Designing a minibinder for a Defence against restriction A domain protein

How can a binder cover a surface where oily side chains lie among lysines and arginines? It has to bury the nonpolar patches without stranding the charges beside them. That is the problem posed by this target, the Defence against restriction A N-terminal domain-containing protein from Burkholderiales.

Target sequence: MKNLLFSFEDLSTKDKAVKQAARYFSRAGANVVQQEVIPTVKRTSGISYREMALTFADSQRVLLRIKQSGDIFQVVLNGKPLPIKSQDDHVKAIAEIVKAMDAGRSRFQKLMAAAKVRPPAGIRTAAPRMEQVLTEKRDALRSAIDDVRQQIASLRGAAAAA

Starting binder, 89 residues with two helices facing the target: GEEEERRRRRRRLFREAAGEIERLKGLLIGALDREQEYFRRRRARSSDKDERHEAALQIFYAENQKDMVREEFERELREWDEEMERELR

Here is the predicted structure of the unmutated complex.
């Protein structure tokens, strides 16, 4: 059974569809800071659709493509197609999208933490210290590389066992 | 003389550090590429709808993370190059 927060026809004007989408994204934990309904009917492979573009407080971007039935048949998250299951249940689709927004960020943070390299403070210091600061930066980067290689090897070992 | 040799050594150290930043970026991208390939193979072998969907999500996550790594490391390298130009004018 369908659960639509707005219809294809609601996308011919901005107000209702945008308000409903922003409300339900906010309930799921993602705050919309900019929204645009594109009322022009587009067509691909025999499907007529309209688009809604959303920008969030964390700068992520979502494009929803809604066909005449009201189904969200495609989602583009940060410029890439996101597979979703719930095309005819807008509330569940929004939950899937927010989950994908959070999971992508969390995994990126883990990889960056493993690779974290501090910028050297005081490169602007007097000439005798500059070479020491640069050497310390190079060595810190080499240590970070070794750490990341070790983590990759651990992941490959775990994957091979499965 | 001595001053010119010192300037050359400093420039070399800047370039070595930038080289390590590039190497780290390549290592992270390579790991994400291999993870992506693993899930593509898993998706191709599976007839289970939920398993295929989860693999598709993992492929998507890795692609997004590669973009983030590229953007962050390109910014870091640019800032490093600007620092070198400032210090070695």

All structures and binding effects here are computed predictions, not laboratory measurements. Each variant changes the binder and is compared with the parent, the best design up to that point.

Problem: Binder F60, in helix 2, rests against target L77, K80, P81 and L82. What does F60W do?

Solution: Predicted affinity increases, and W60 is kept. It gives up target P81 but hydrogen-bonds to the K80 backbone, while binder N64 gains a hydrogen bond to target N78. Tryptophan probably suits this loop because it combines a broad ring with an NH donor.

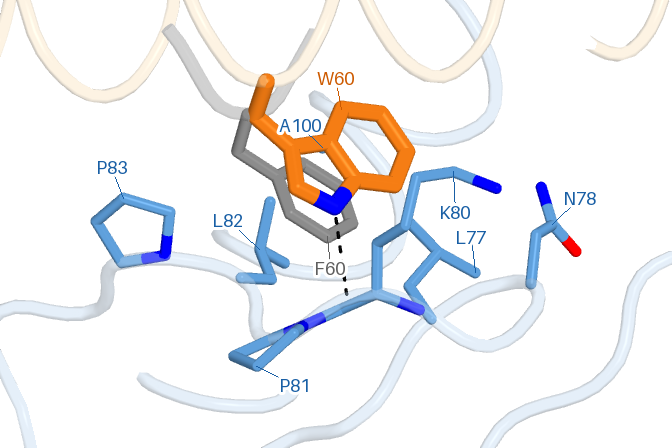
F60W near target L77, K80 and L82, with the old side chain gray, the new one orange and target residues blue. Each close-up shows one of several predicted models, with close polar atoms joined by dashes; some don't hold up in repeat predictions, and the text doesn't count them.

Problem: Binder Y61 lies across target A100, A103, G104 and R107. How does Y61K fare?

Solution: Computed binding goes down sharply. The binder shifts, and K61 only grazes target R105. Small helical residues seem to offer a flat bed for a ring, which a charged chain beside arginines fills poorly.

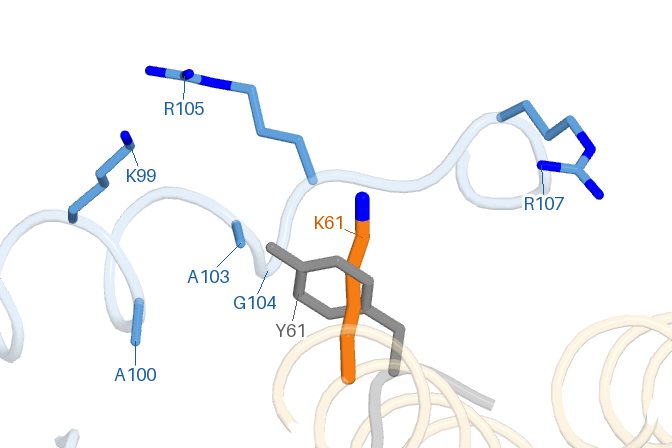
Y61K beside target A100, A103, G104 and R107.

Problem: Binder E72 touches target M112. What follows from E72N?

Solution: Predicted binding is about the same, so the parent stays. N72 still touches target M112, suggesting that this contact needs no charge.

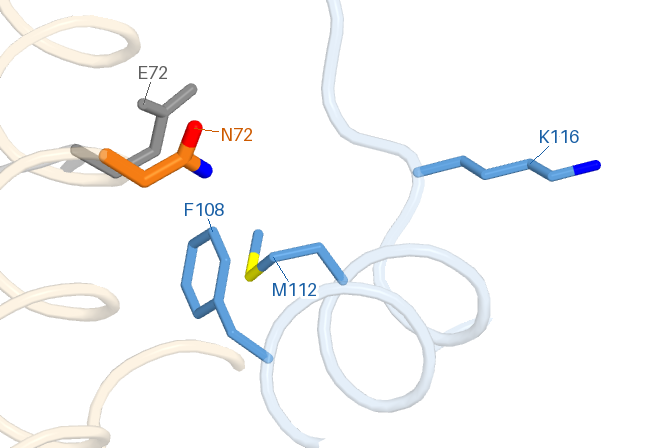
E72N near target F108 and M112.

Problem: Binder L13, in helix 1, meets target E131 and L134. What is the effect of L13A?

Solution: The substitution is expected to hurt. A13 just brushes target M130, the binder moves, and the salt bridges from binder R9 to target E131 and binder E20 to target R142 disappear. Leucine's bulk may hold this helix in register.

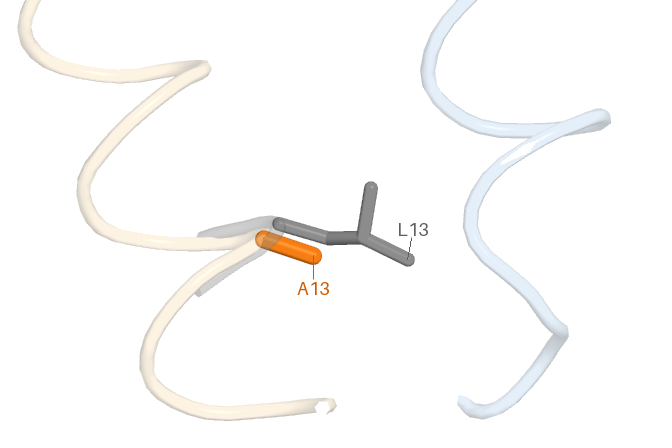
L13A, with the two designs superimposed.

Problem: Binder A31 contacts target I152. How does A31H compare?

Solution: It scores above the parent in the prediction and is carried forward. H31 touches the same residue, binder R23 regains target I145, and binder E35 loses its salt bridge to target R107. The ring may cover the isoleucine better, but the contacts do not clearly explain the gain.

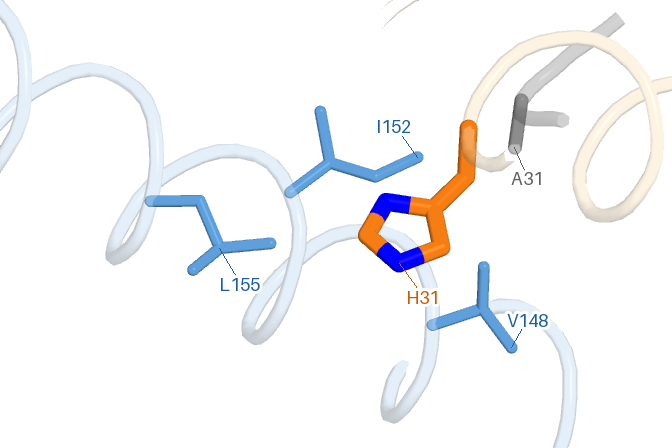
A31H near target V148, I152 and L155.

Problem: Binder W60 now touches target L77, K80, L82 and P83 and bonds to the K80 backbone. What does W60F do in this parent?

Solution: Predicted affinity decreases. F60 covers the loop well, yet the backbone hydrogen bond goes, as does the one from binder N64 to target N78. These polar links are the likely source of tryptophan's edge.

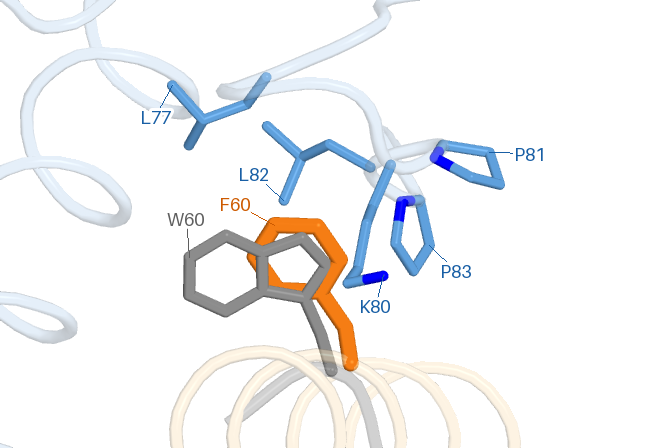
W60F at target L77 and K80 through P83, with the designs superimposed.

Problem: Binder E79 forms a salt bridge with target R118. What happens with E79D?

Solution: Computed binding holds level, and E79 stays. The shorter D79 finds no lasting partner, so this bridge appears to contribute little.

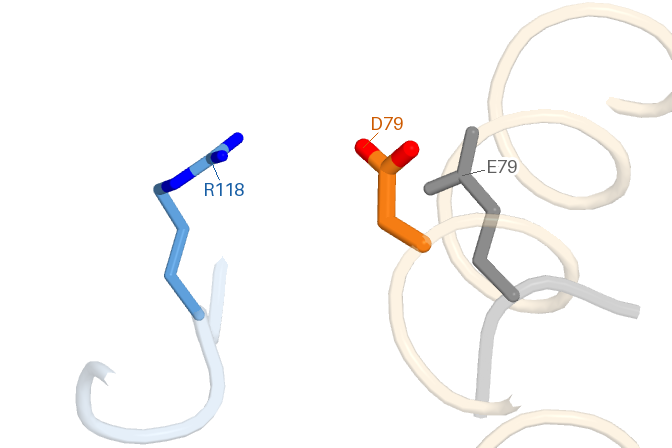
E79D near target R118.

Problem: Binder W60 still lies on the target loop and bonds to its backbone at K80. How does W60L fare?

Solution: Predicted binding is much weaker, and the binder can no longer be placed reliably. Leucine has neither ring nor donor. Its steep fall, compared with phenylalanine's, suggests that a broad aromatic surface matters here.

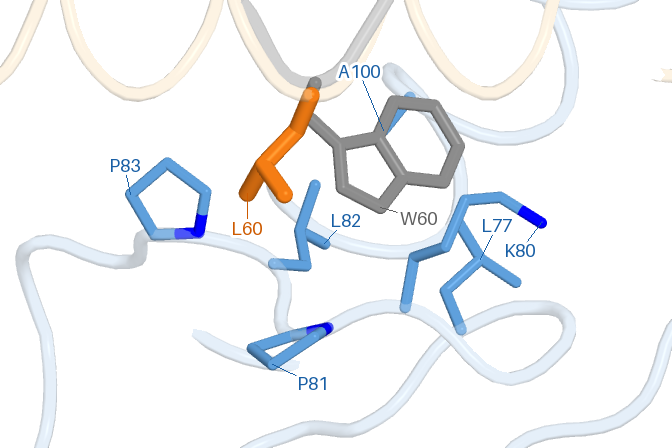
W60L overlaid on the parent's pose, near target L77, K80 and L82.

Problem: Binder E20 touches target L141 and R142 and pairs with the arginine's charge. What does E20D change?

Solution: Predicted affinity is essentially unchanged, and the parent remains. D20 keeps both the salt bridge and the contact with target L141, so either acid seems to serve.

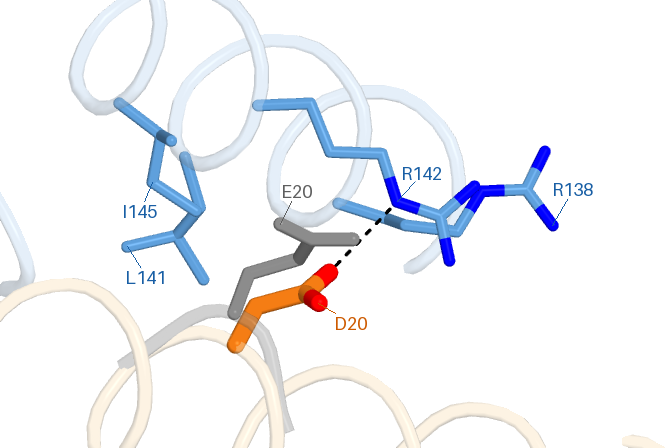
E20D beside target L141 and R142.

Problem: Binder M68 leans on target F108. What comes of M68F?

Solution: Computed binding goes down. F68 touches target S106 and M112 instead, and binder Q58 and Y61 lose their contacts with target R107. A rigid ring may fit less easily here than flexible methionine.

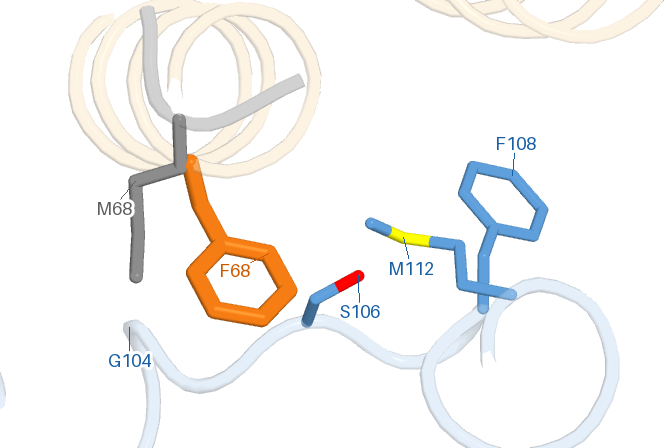
M68F near target S106, F108 and M112.

Problem: Binder R10 contacts target A127, M130 and E131, binder L32 grazes target L111, and binder V69 touches target F108. How does R10I + L32F + V69D perform?

Solution: The combination is expected to hurt. I10 retains only target M130, F32 skims target R107, and D69 has no stable contact. An acid beside a nonpolar patch is a plausible cost, but the three effects cannot be separated.

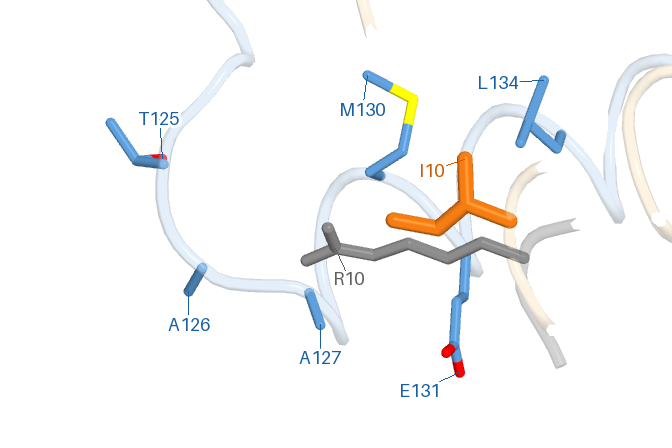
R10I near target A127, M130 and E131.

Problem: Binder Q58 hydrogen-bonds to target R107. What is the result of Q58E?

Solution: Predicted binding is stronger, and E58 joins the parent. The hydrogen bond becomes a salt bridge. Glutamate has nearly the same shape as glutamine, so it probably adds attraction to the arginine without needing more room.

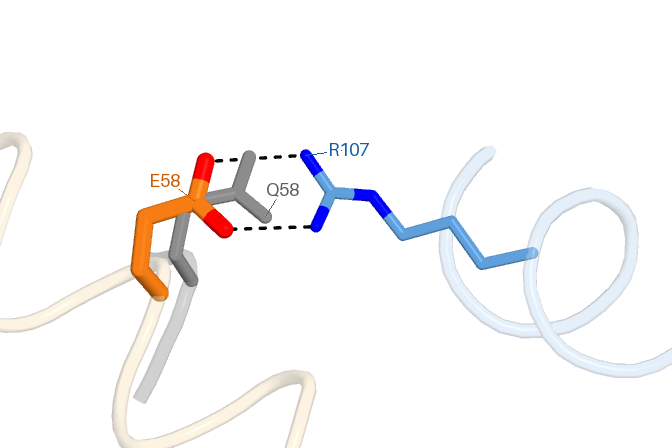
Q58E beside target R107.

Problem: Binder R86 has no persistent contact with the target. What does R86E do?

Solution: Computed binding is about the same, and R86 is retained. E86 finds no partner either, which probably explains why reversing the charge matters so little.

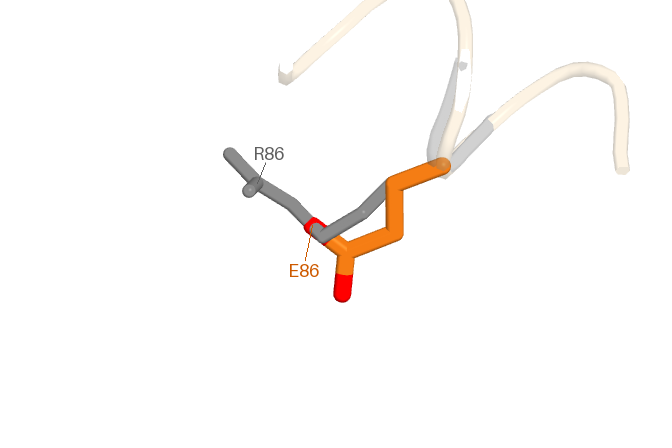
A close view of R86E on the binder.

Problem: Binder L28 touches target L111 and A115, binder D50 forms a salt bridge with target K85, and binder E72 lightly meets target F108 and M112. How does L28F + D50Y + E72Y compare?

Solution: The variant scores below the parent in the prediction. F28 adds target M112 and V148, and Y72 rests on M112, but Y50 loses the bridge and binder W60 loses target P83. Those losses may outweigh the extra packing, though no single substitution can be blamed.

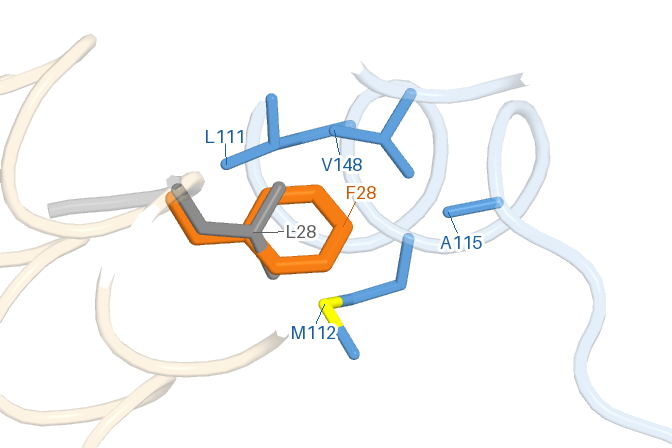
L28F among target L111, M112, A115 and V148.

Problem: Binder R6 grazes target E131, binder A17 grazes target K137 and L141, and binder L24 sits against target A115, V117, I145 and V148. What follows from R6E + A17I + L24K?

Solution: Predicted affinity increases, and all three are carried forward. I17 settles against target L134, K137 and R138, K24 trades its packing for a hydrogen bond to the target A115 backbone, and E6 makes no lasting contact. Filling space at 17 could explain the gain, as could the new bond, but neither is tested alone.

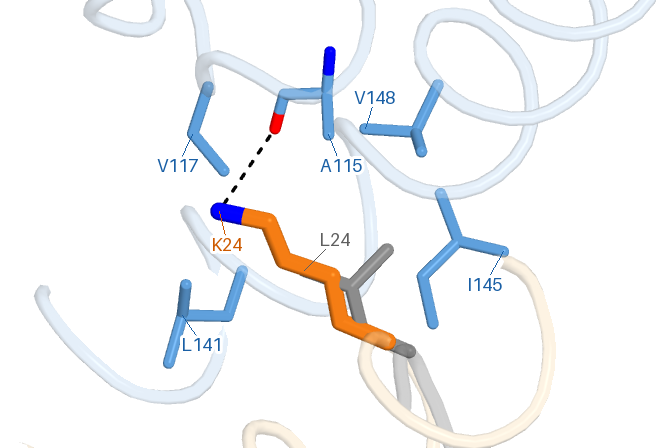
L24K near target A115, V117, I145 and V148.

Problem: Binder Y38 has no regular partner, binder N64 hydrogen-bonds to target N78 and touches K80, and binder M68 contacts target F108. What does Y38M + N64H + M68K do?

Solution: Computed binding goes down steeply, leaving no trustworthy pose, and the parent stands. Disturbing the link to target N78 or placing a charge against F108 could be responsible, but the cause is unresolved.

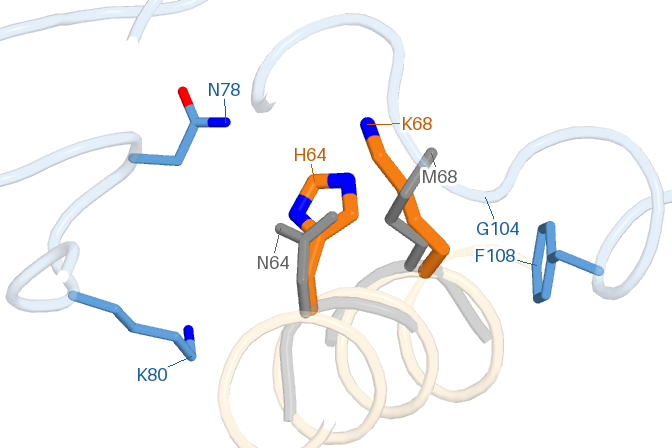
N64H + M68K near target N78, K80 and F108.

The best design carries R6E + A17I + L24K + A31H + Q58E + F60W. Its predicted binding is far stronger than that of the starting binder, and its interface is modelled with confidence.

Final sequence: GEEEEERRRRRRLFREIAGEIERKKGLLIGHLDREQEYFRRRRARSSDKDERHEAALEIWYAENQKDMVREEFERELREWDEEMERELR

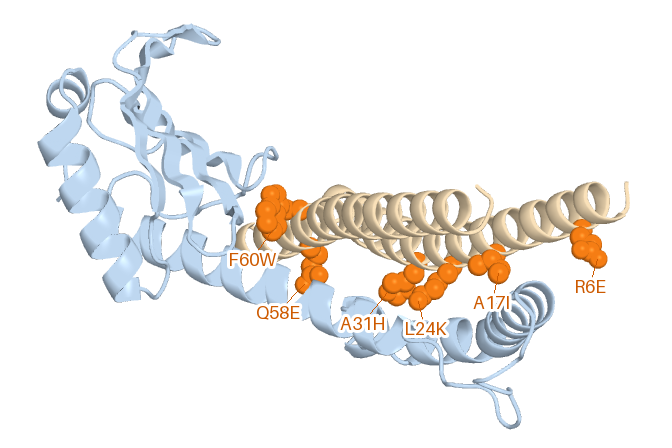
The whole final complex, with the target pale blue, the binder pale orange and the side chains that differ from the start as orange spheres.

What does this target want from a binder? On helix 2, the predictions favor tryptophan at 60 to cover the target loop and bond to its backbone, tyrosine at 61 over target A100 to R107, and glutamate at 58 facing R107. Methionine is preferred to phenylalanine at 68, beside target F108. Binder N64 and D50 supply polar links worth keeping, though they are changed only in combinations.

On helix 1, the predictions favor leucine at 13 against target L134 and histidine at 31 against target I152, and they accept either acid at 20 opposite target R142. Isoleucine at 17 and lysine at 24 are supported only as a group with E6. The substitutions tried at binder 79 and 86, like asparagine at 72, make little predicted difference. The changes to avoid are those expected to hurt: removing the ring at 60 or 61, shrinking 13 to alanine and, less certainly, putting charges at 68 or 69 against target F108.